Mutating a nanobody against the H/ACA RNA-protein complex protein Gar1

The target is Gar1 from Candidatus Helarchaeota archaeon: MRRINKVLHVSNQKHLIVRVAPNQINVLKIGQTVVTENLTKLGRIFDIFGPVNHPFVSIKLNPDIMGAENLVGEMIYSFEEKKSKKRKRNS

The starting binder is a nanobody, numbered sequentially along its chain: QVQLQESGGGLVQAGGSLRLSCAASAANFEDYLMGWYRQAPGKERAAAAAAYDSEQLFAADSVKGRFTISRDNAKNTVYLQMNSLKPEDTAVYYCAALDLLRGNKKYWGQGTQVTVSS

Modelled complex:
């Protein structure tokens, strides 16, 4: 399970900014898919930055995500999507 | 289209166990993020647990250590093992699927009632 943390704020570039613990850096990776508890796909981890003892993660939101400020305080989760053999728009 | 059908609900005494099943009709089941949600009387639907592939993504604090989500991709089925049930777990339980290939296309089952008596 890869709980990130609650969303701290939204940047001017429409990234979610989240504090993470130093021990999370080994399991969080740029490009991982990010979702809410309501199974809303938000986007992907864009950057991992900040001081070693107080790191942050930014998530670049997908274009279809509206009302990003409403996500402040929401718990978010990451995982590595596996490559599908066939990518389809409909199931 | 994805269709989801829950089963396994029922009446159980506090401290008991139930296993819920959710059968999915999907061509690429492994590409779905699967979750269990519940709606108690007078409350909003809330997340209980979710999984991707063979790994649990999260479990709500209220059920952590008691509920385990798992899935069998060969059978297109996701499970919720519910142990040490409490009256507060009484709710309608819903299976949900997020189609990761279509952004935020989400599907819901019809729900199954779980009732925990003291």
């Amino acid at each position: 399970m890869r709980r990130i943390n609650k969303v701290l704020h939204v940047s001017n570039q429409k990234h979610l900014i989240v504090r993470v613990a130093p021990n999370q850096i080994n399991v969080l990776k740029i490009g991982q898919t990010v979702v809410t508890e309501n199974l809303t796909k938000l986007g992907r981890i864009f950057d991992i930055f900040g001081p070693v003892n107080h790191p942050f993660v930014s998530i670049k939101l997908n274009p279809d995500i509206m009302g990003a400020e409403n996500l402040v305080g929401e718990m978010i989760y990451s995982f590595e999507e596996k490559k599908s053999k066939k990518r389809k728009r409909n199931s | 289209q994805v269709q989801l059908q829950e089963s396994g609900g029922g009446l159980v005494q506090a401290g008991g166990s139930l296993r819920l099943s959710c059968a999915a009709s999907a061509a690429n089941f492994e590409d779905y993020l699967m979750g269990w949600y519940r709606q108690a009387p007078g409350k909003e639907r809330a997340a209980a647990a979710a999984a991707y592939d063979s790994e649990q993504l999260f479990a709500a604090d209220s059920v952590k250590g008691r509920f385990t989500i798992s899935r069998d991709n060969a059978k297109n089925t996701v499970y919720l093992q519910m142990n040490s049930l409490k009256p507060e777990d009484t709710a309608v339980y819903y299976c949900a699927a997020l189609d990761l290939l279509r952004g935020n296309k989400k599907y819901w089952g019809q729900g199954t009632q779980v009732t925990v008596s003291s």

All structures and binding outcomes here are computed predictions, and none has been measured in an assay.

Trial 1 makes the mutation A50->V in the binder's CDR2, where the alanine only grazes target L39. Following this mutation, the binder is predicted to bind far less tightly than the starting design, which remains the current lead. The variant cannot be placed on the target with confidence, so its contacts are unknown. Valine branches close to the backbone, and one plausible reading is that this position has no room for the extra bulk.

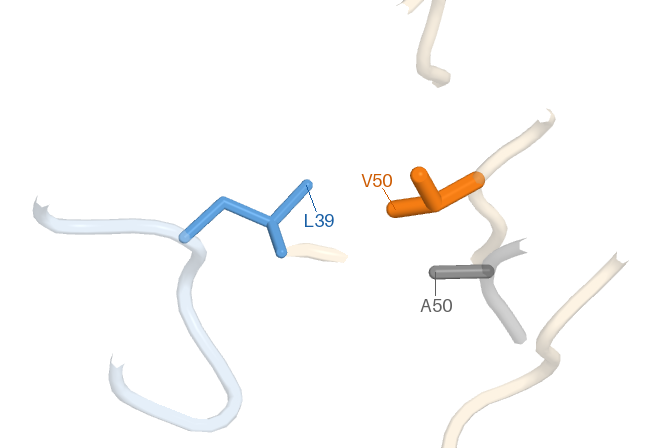
A50->V is shown with the old side chain in gray, the new one in orange and target L39 in blue. Here and below, any dashes link polar atoms that lie close in one sampled model; only those that persist from model to model count as bonds in the text.

Trial 2 tests K105->L in CDR3, replacing a lysine that has no lasting contact with the target. Bearing this substitution, the binder is expected to bind with about the same strength, and the current lead is kept. The leucine also stays out of the interface, which probably explains why exchanging a charge for a hydrocarbon matters so little.

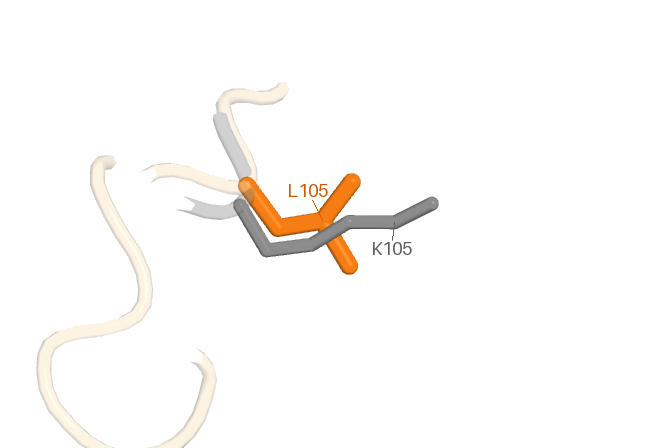
K105->L is shown, with no target residue near enough to draw.

Trial 3 introduces F58->Y in CDR2, where the phenylalanine rests against target M1, E37 and Y77. The model suggests that this mutation hinders recognition of the target, so F58 stays. Tyrosine meets the same residues, and binder Y52 even gains packing against target K82, so the contacts do not explain the decline. The added hydroxyl may be costly to shield from water without a hydrogen-bond partner.

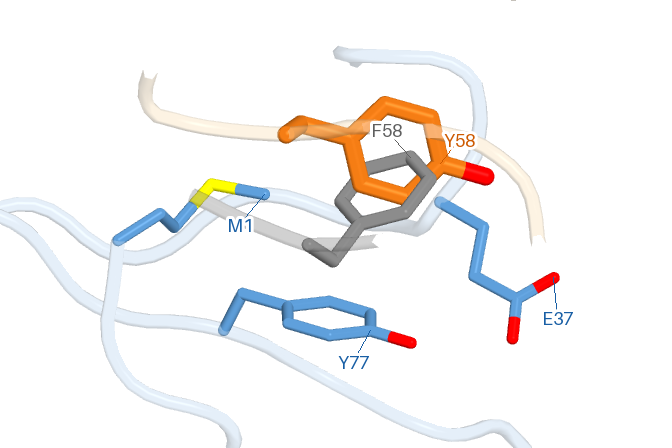
F58->Y is shown with target M1, E37 and Y77.

Trial 4 makes N104->A in CDR3. The asparagine lies against target T40 and K41 and forms hydrogen bonds to the backbone of K41 and to target D64. After the mutation, predicted binding is far weaker than that of the current lead, and the variant is set aside. Alanine keeps none of these contacts. The asparagine's amide seems to fasten this part of the loop to the target, a job for which a methyl group lacks both the reach and the polarity.

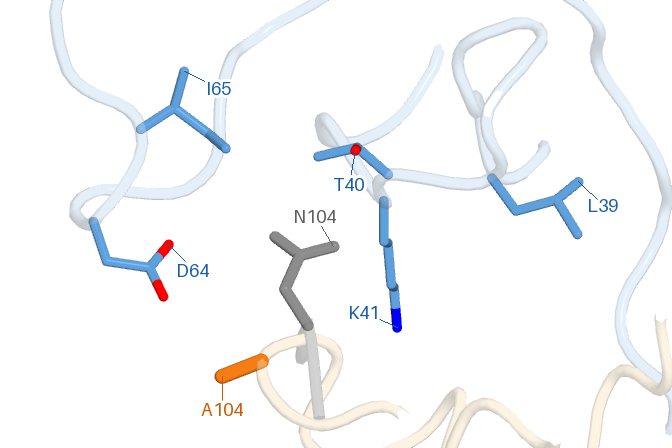
N104->A is shown with target L39, T40, K41, D64 and I65.

Trial 5 tests Q56->V in CDR2, where the glutamine just brushes target M1. With this substitution, the binder is predicted to bind more strongly, and it becomes the current lead. The valine itself makes only glancing contact with target M1 and R2. Its neighbour, binder L57, now packs against R2 and forms a backbone-to-backbone hydrogen bond with it, while binder F58 loses its packing on M1. Valine favors an extended backbone, so it may help by setting up this stretch of the binder to pair with the target's N-terminus.

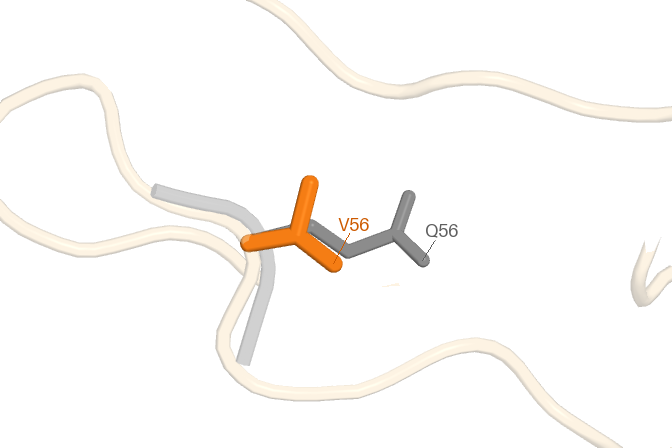
Q56->V is shown, with no target residue close enough to include.

Trial 6 introduces G35->N in CDR1, at a glycine that lies just within reach of target L39. The model suggests that the mutation severely hinders recognition, and the current lead is unchanged. No reliable bound arrangement emerges for the variant. Glycine takes up less room than any other residue, and an asparagine may crowd either target L39 or the surrounding binder side chains.

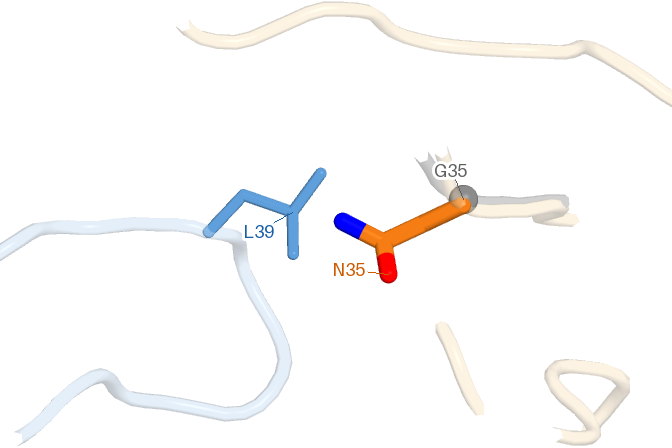
G35->N is shown with target L39, with the variant laid onto the earlier design's pose.

Trial 7 makes L33->W in CDR1, where the leucine sits against a hydrophobic group of target residues, V35, L39 and F79. Following this mutation, the binder is expected to bind far less tightly, so L33 is retained. Tryptophan keeps F79 and reaches target M1, but leaves V35 and L39, and the binder shifts on the target. In the binder's framework, Y37 loses its packing on L39 and moves a hydrogen bond from the backbone of target E37 to that of N38, while the A47 backbone also bonds to N38. Binder Y52 trades packing on target F79 for K82. The indole is probably too large for the leucine's place, and the new contacts do not appear to repay the disruption.

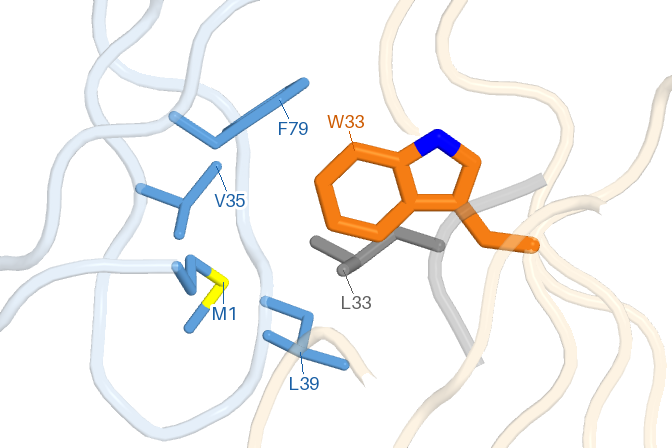
L33->W is shown with target M1, V35, L39 and F79.

Trial 8 tests Y32->L in CDR1, replacing a tyrosine that makes no consistent contact with the target. Bearing this substitution, the binder has stronger predicted binding, and Y32->L/Q56->V becomes the current lead. The leucine does not engage the target either, although binder E55 now packs against target R2. Direct contacts cannot account for the gain. The smaller side chain may act indirectly, by changing how the binder's loops settle against one another.

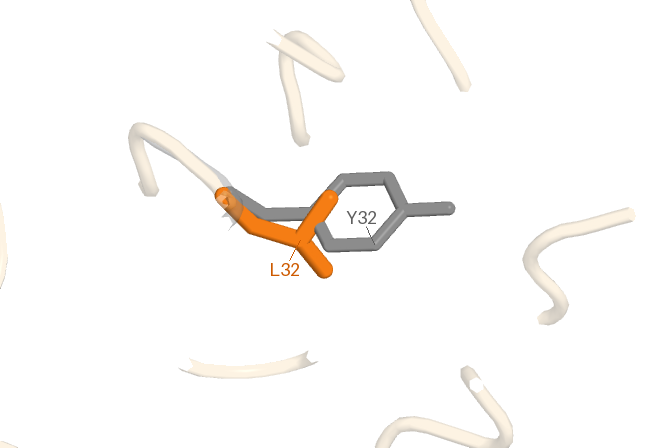
Y32->L is shown, with no target residue within drawing range.

Trial 9 introduces K106->Q in CDR3, where the lysine donates a hydrogen bond to the backbone of target N38. The model suggests that this has little effect on recognition, and the mutation is not carried forward. Glutamine bonds to the backbone of both N38 and L39 on the target. Either long polar side chain seems able to serve this loop, and the positive charge appears dispensable.

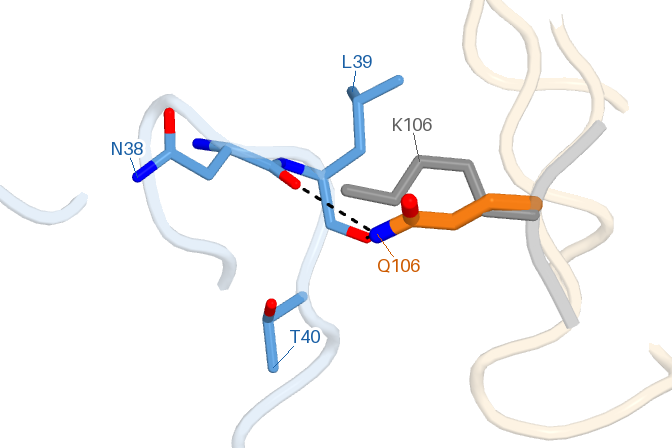
K106->Q is shown with target N38, L39 and T40.

Trial 10 makes L100->E in CDR3. The leucine packs against target F79 and E81, and its backbone forms a hydrogen bond with target K41. After this mutation, the binder is predicted to hold the target far less tightly, and the current lead stands. The model finds no dependable placement for the variant. A likely reason is that glutamate takes hydrophobic surface away from F79 while bringing a negative charge close to E81.

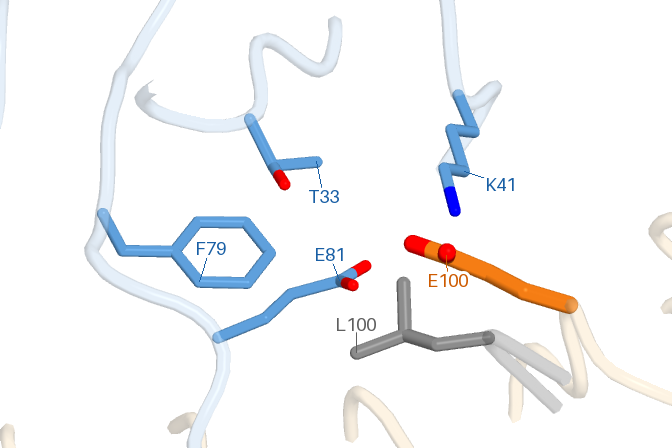
L100->E is shown with target T33, K41, F79 and E81, with the variant overlaid on the earlier design's pose.

Trial 11 tests A50->H, at the CDR2 alanine that lightly touches target L39. With this substitution, the binder is expected to bind far less strongly, so alanine is kept. Histidine packs against target E37 and L39 and forms a hydrogen bond to the E37 backbone. However, target R2 loses both its packing with binder E55 and its backbone pairing with binder L57. Since valine also fares badly here, the simplest inference is that position 50 must stay small for the surrounding interface to close. A side chain can gain contacts of its own and still cost the design more elsewhere.

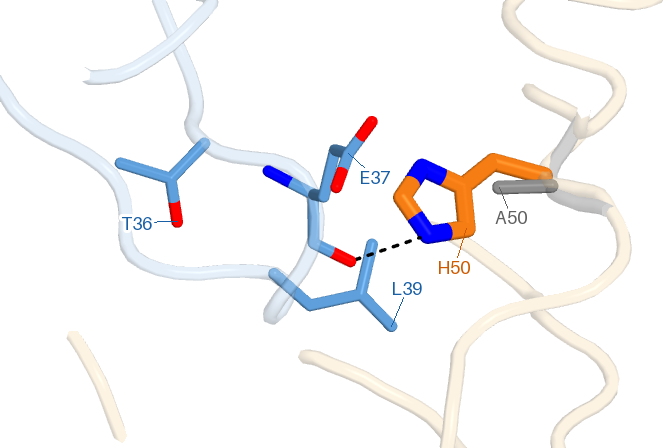
A50->H is shown with target T36, E37 and L39.

Trial 12 introduces D53->S in CDR2, where the aspartate lies against target K82 and forms a salt bridge with it. The model suggests that recognition is essentially unaffected, and the current lead keeps D53. Serine forms a hydrogen bond with K82 in place of the salt bridge, which implies that the pairing of charges contributes little.

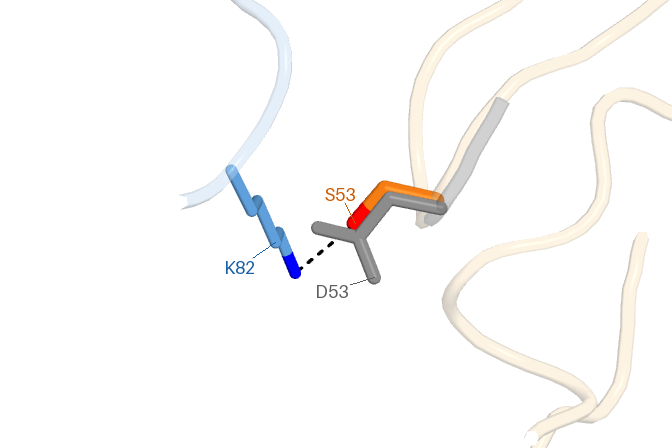
D53->S is shown with target K82.

Trial 13 makes D53->G, removing the same side chain that pairs with target K82. Following this mutation, the binder is predicted to bind about as tightly as the current lead, which again stays in place. Glycine has no persistent target contact, so even the serine's hydrogen bond seems unnecessary. Target K82 lies in a loop, where water may satisfy its charge nearly as well as a binder side chain does.

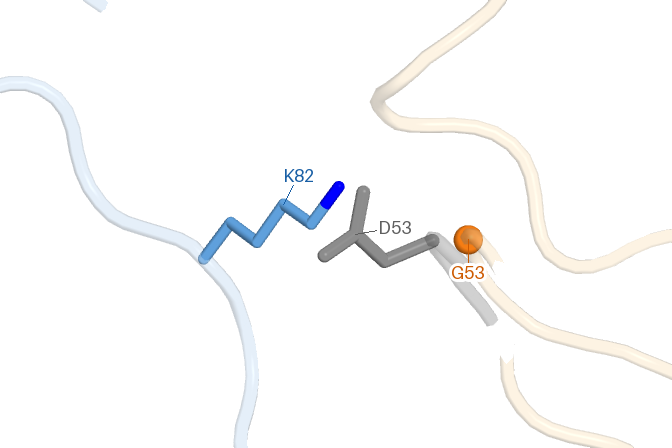
D53->G is shown with target K82.

Trial 14 tests L57->T in CDR2. The leucine packs against target R2, Y77 and F79, and its backbone pairs with that of R2. Bearing this substitution, the binder is predicted to bind more strongly, making Y32->L/Q56->V/L57->T the current lead. Threonine gives up the packing, and its backbone pairs with target M1 instead. Binder L33 moves from target V35 and F79 to M1, binder Y37 switches a hydrogen bond from the backbone of target E37 to that of N38, and the backbone of binder A47 gains a bond to N38. Like valine, threonine favors an extended chain, and its smaller size may let the binder settle into a better fit along the target's N-terminus and N38 loop.

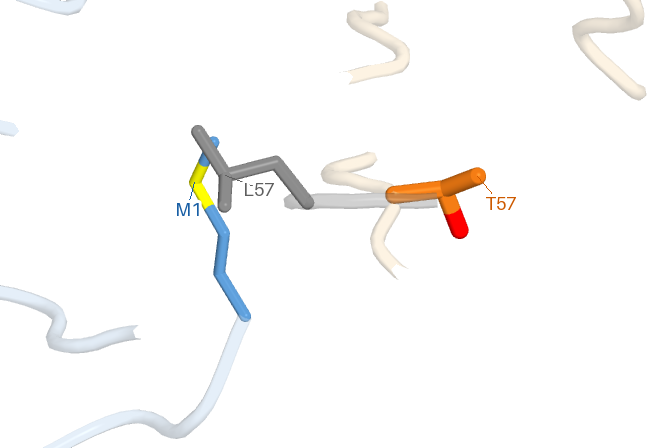
L57->T is shown with target M1, with the old binder laid onto the new pose.

Trial 15 introduces L100->E into this lead, where the leucine packs against target K41, F79 and E81 and keeps its backbone hydrogen bond to K41. The model suggests that the mutation greatly hinders recognition, and it is discarded. As in trial 10, no trustworthy complex is obtained. The same result in both backgrounds supports the inference that an acidic side chain is poorly suited to the surface formed by F79 and E81.

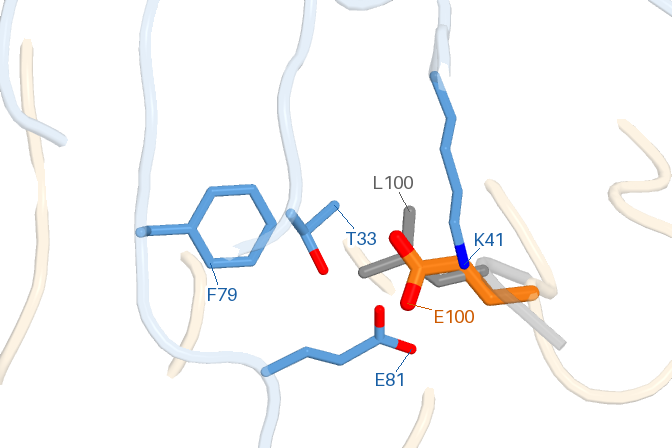
L100->E is shown among target T33, K41, F79 and E81, with the variant placed on the earlier design's pose.

Trial 16 makes Y52->R in CDR2. The tyrosine lies across target F79, E81 and K82 and forms a hydrogen bond to the K82 backbone. After this mutation, computed binding is far weaker, so Y52 stays. Arginine reaches the same residues but lacks the hydrogen bond. Farther away, binder Y37 loses its packing on target N38 and L39, and binder F58 loses its packing on target E37. A positive charge might look attractive beside E81, but no salt bridge appears, and the rigid ring probably does more to hold the binder in position.

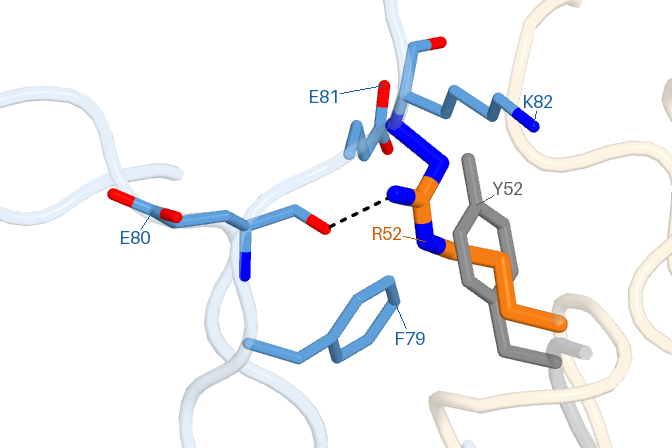
Y52->R is shown with target F79, E80, E81 and K82.

Trial 17 tests F58->K in CDR2, where the phenylalanine now contacts target M1, E37, L39 and Y77. With this substitution, the binder is expected to bind far less strongly, and the current lead is retained. The variant has no convincing bound position from which to read contacts. Lysine would put a charge among mostly hydrophobic neighbours, a cost that E37 apparently cannot offset. Together with the milder loss for tyrosine, this suggests a site that prefers a wholly nonpolar ring.

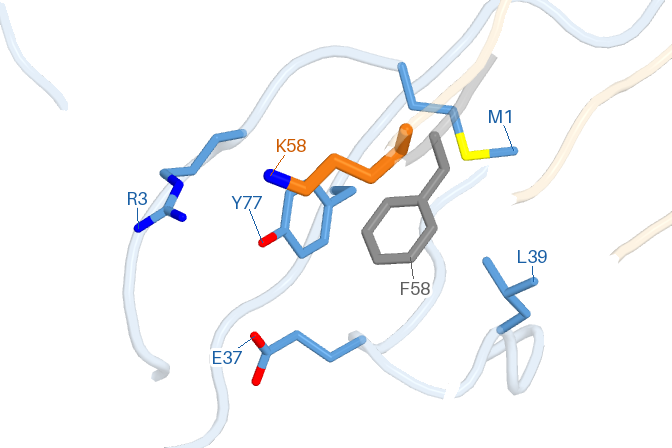
F58->K is shown with target M1, R3, E37, L39 and Y77, with the variant laid onto the earlier design's pose.

The best design overall is Y32->L/Q56->V/L57->T, which has a confidently modelled interface and is predicted to bind far better than the starting nanobody.

Its sequence is: QVQLQESGGGLVQAGGSLRLSCAASAANFEDLLMGWYRQAPGKERAAAAAAYDSEVTFAADSVKGRFTISRDNAKNTVYLQMNSLKPEDTAVYYCAALDLLRGNKKYWGQGTQVTVSS

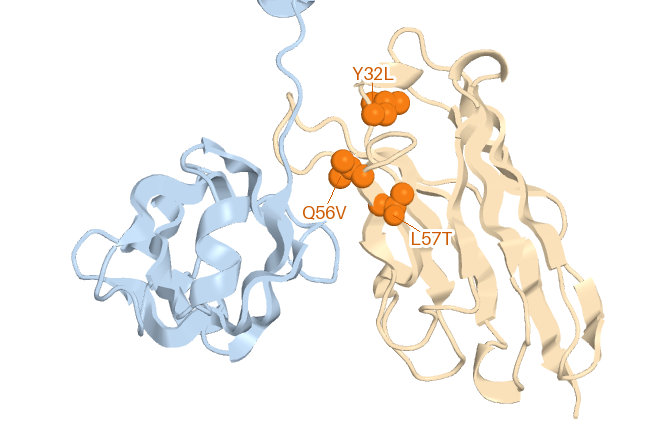
The whole final complex is shown with the target in pale blue, the binder in pale orange and the side chains of Y32->L/Q56->V/L57->T as orange spheres.

The predictions favor a binder that covers the target's hydrophobic M1, L39, Y77 and F79 while forming hydrogen bonds to the nearby backbone. Among the binder positions tested, the interface depends on a nonpolar ring at 58, a tyrosine at 52 that both packs and bonds to the target K82 backbone, a hydrophobic leucine at 100, and an asparagine at 104 that bonds to the target K41 backbone. The binder's framework also takes part, with Y37, R45 and A47 at target N38 and D61 paired with target R3, although no trial tests these positions.

The predictions also favor compact, beta-branched residues at binder positions 56 and 57, beside the target's N-terminus, and leucine over tyrosine at 32. Binder positions 53, 105 and 106 tolerate the mutations tried. The changes to avoid are added bulk at binder positions 33, 35 and 50, a hydroxyl or positive charge at 58, arginine at 52, a negative charge at 100 and loss of the amide at 104.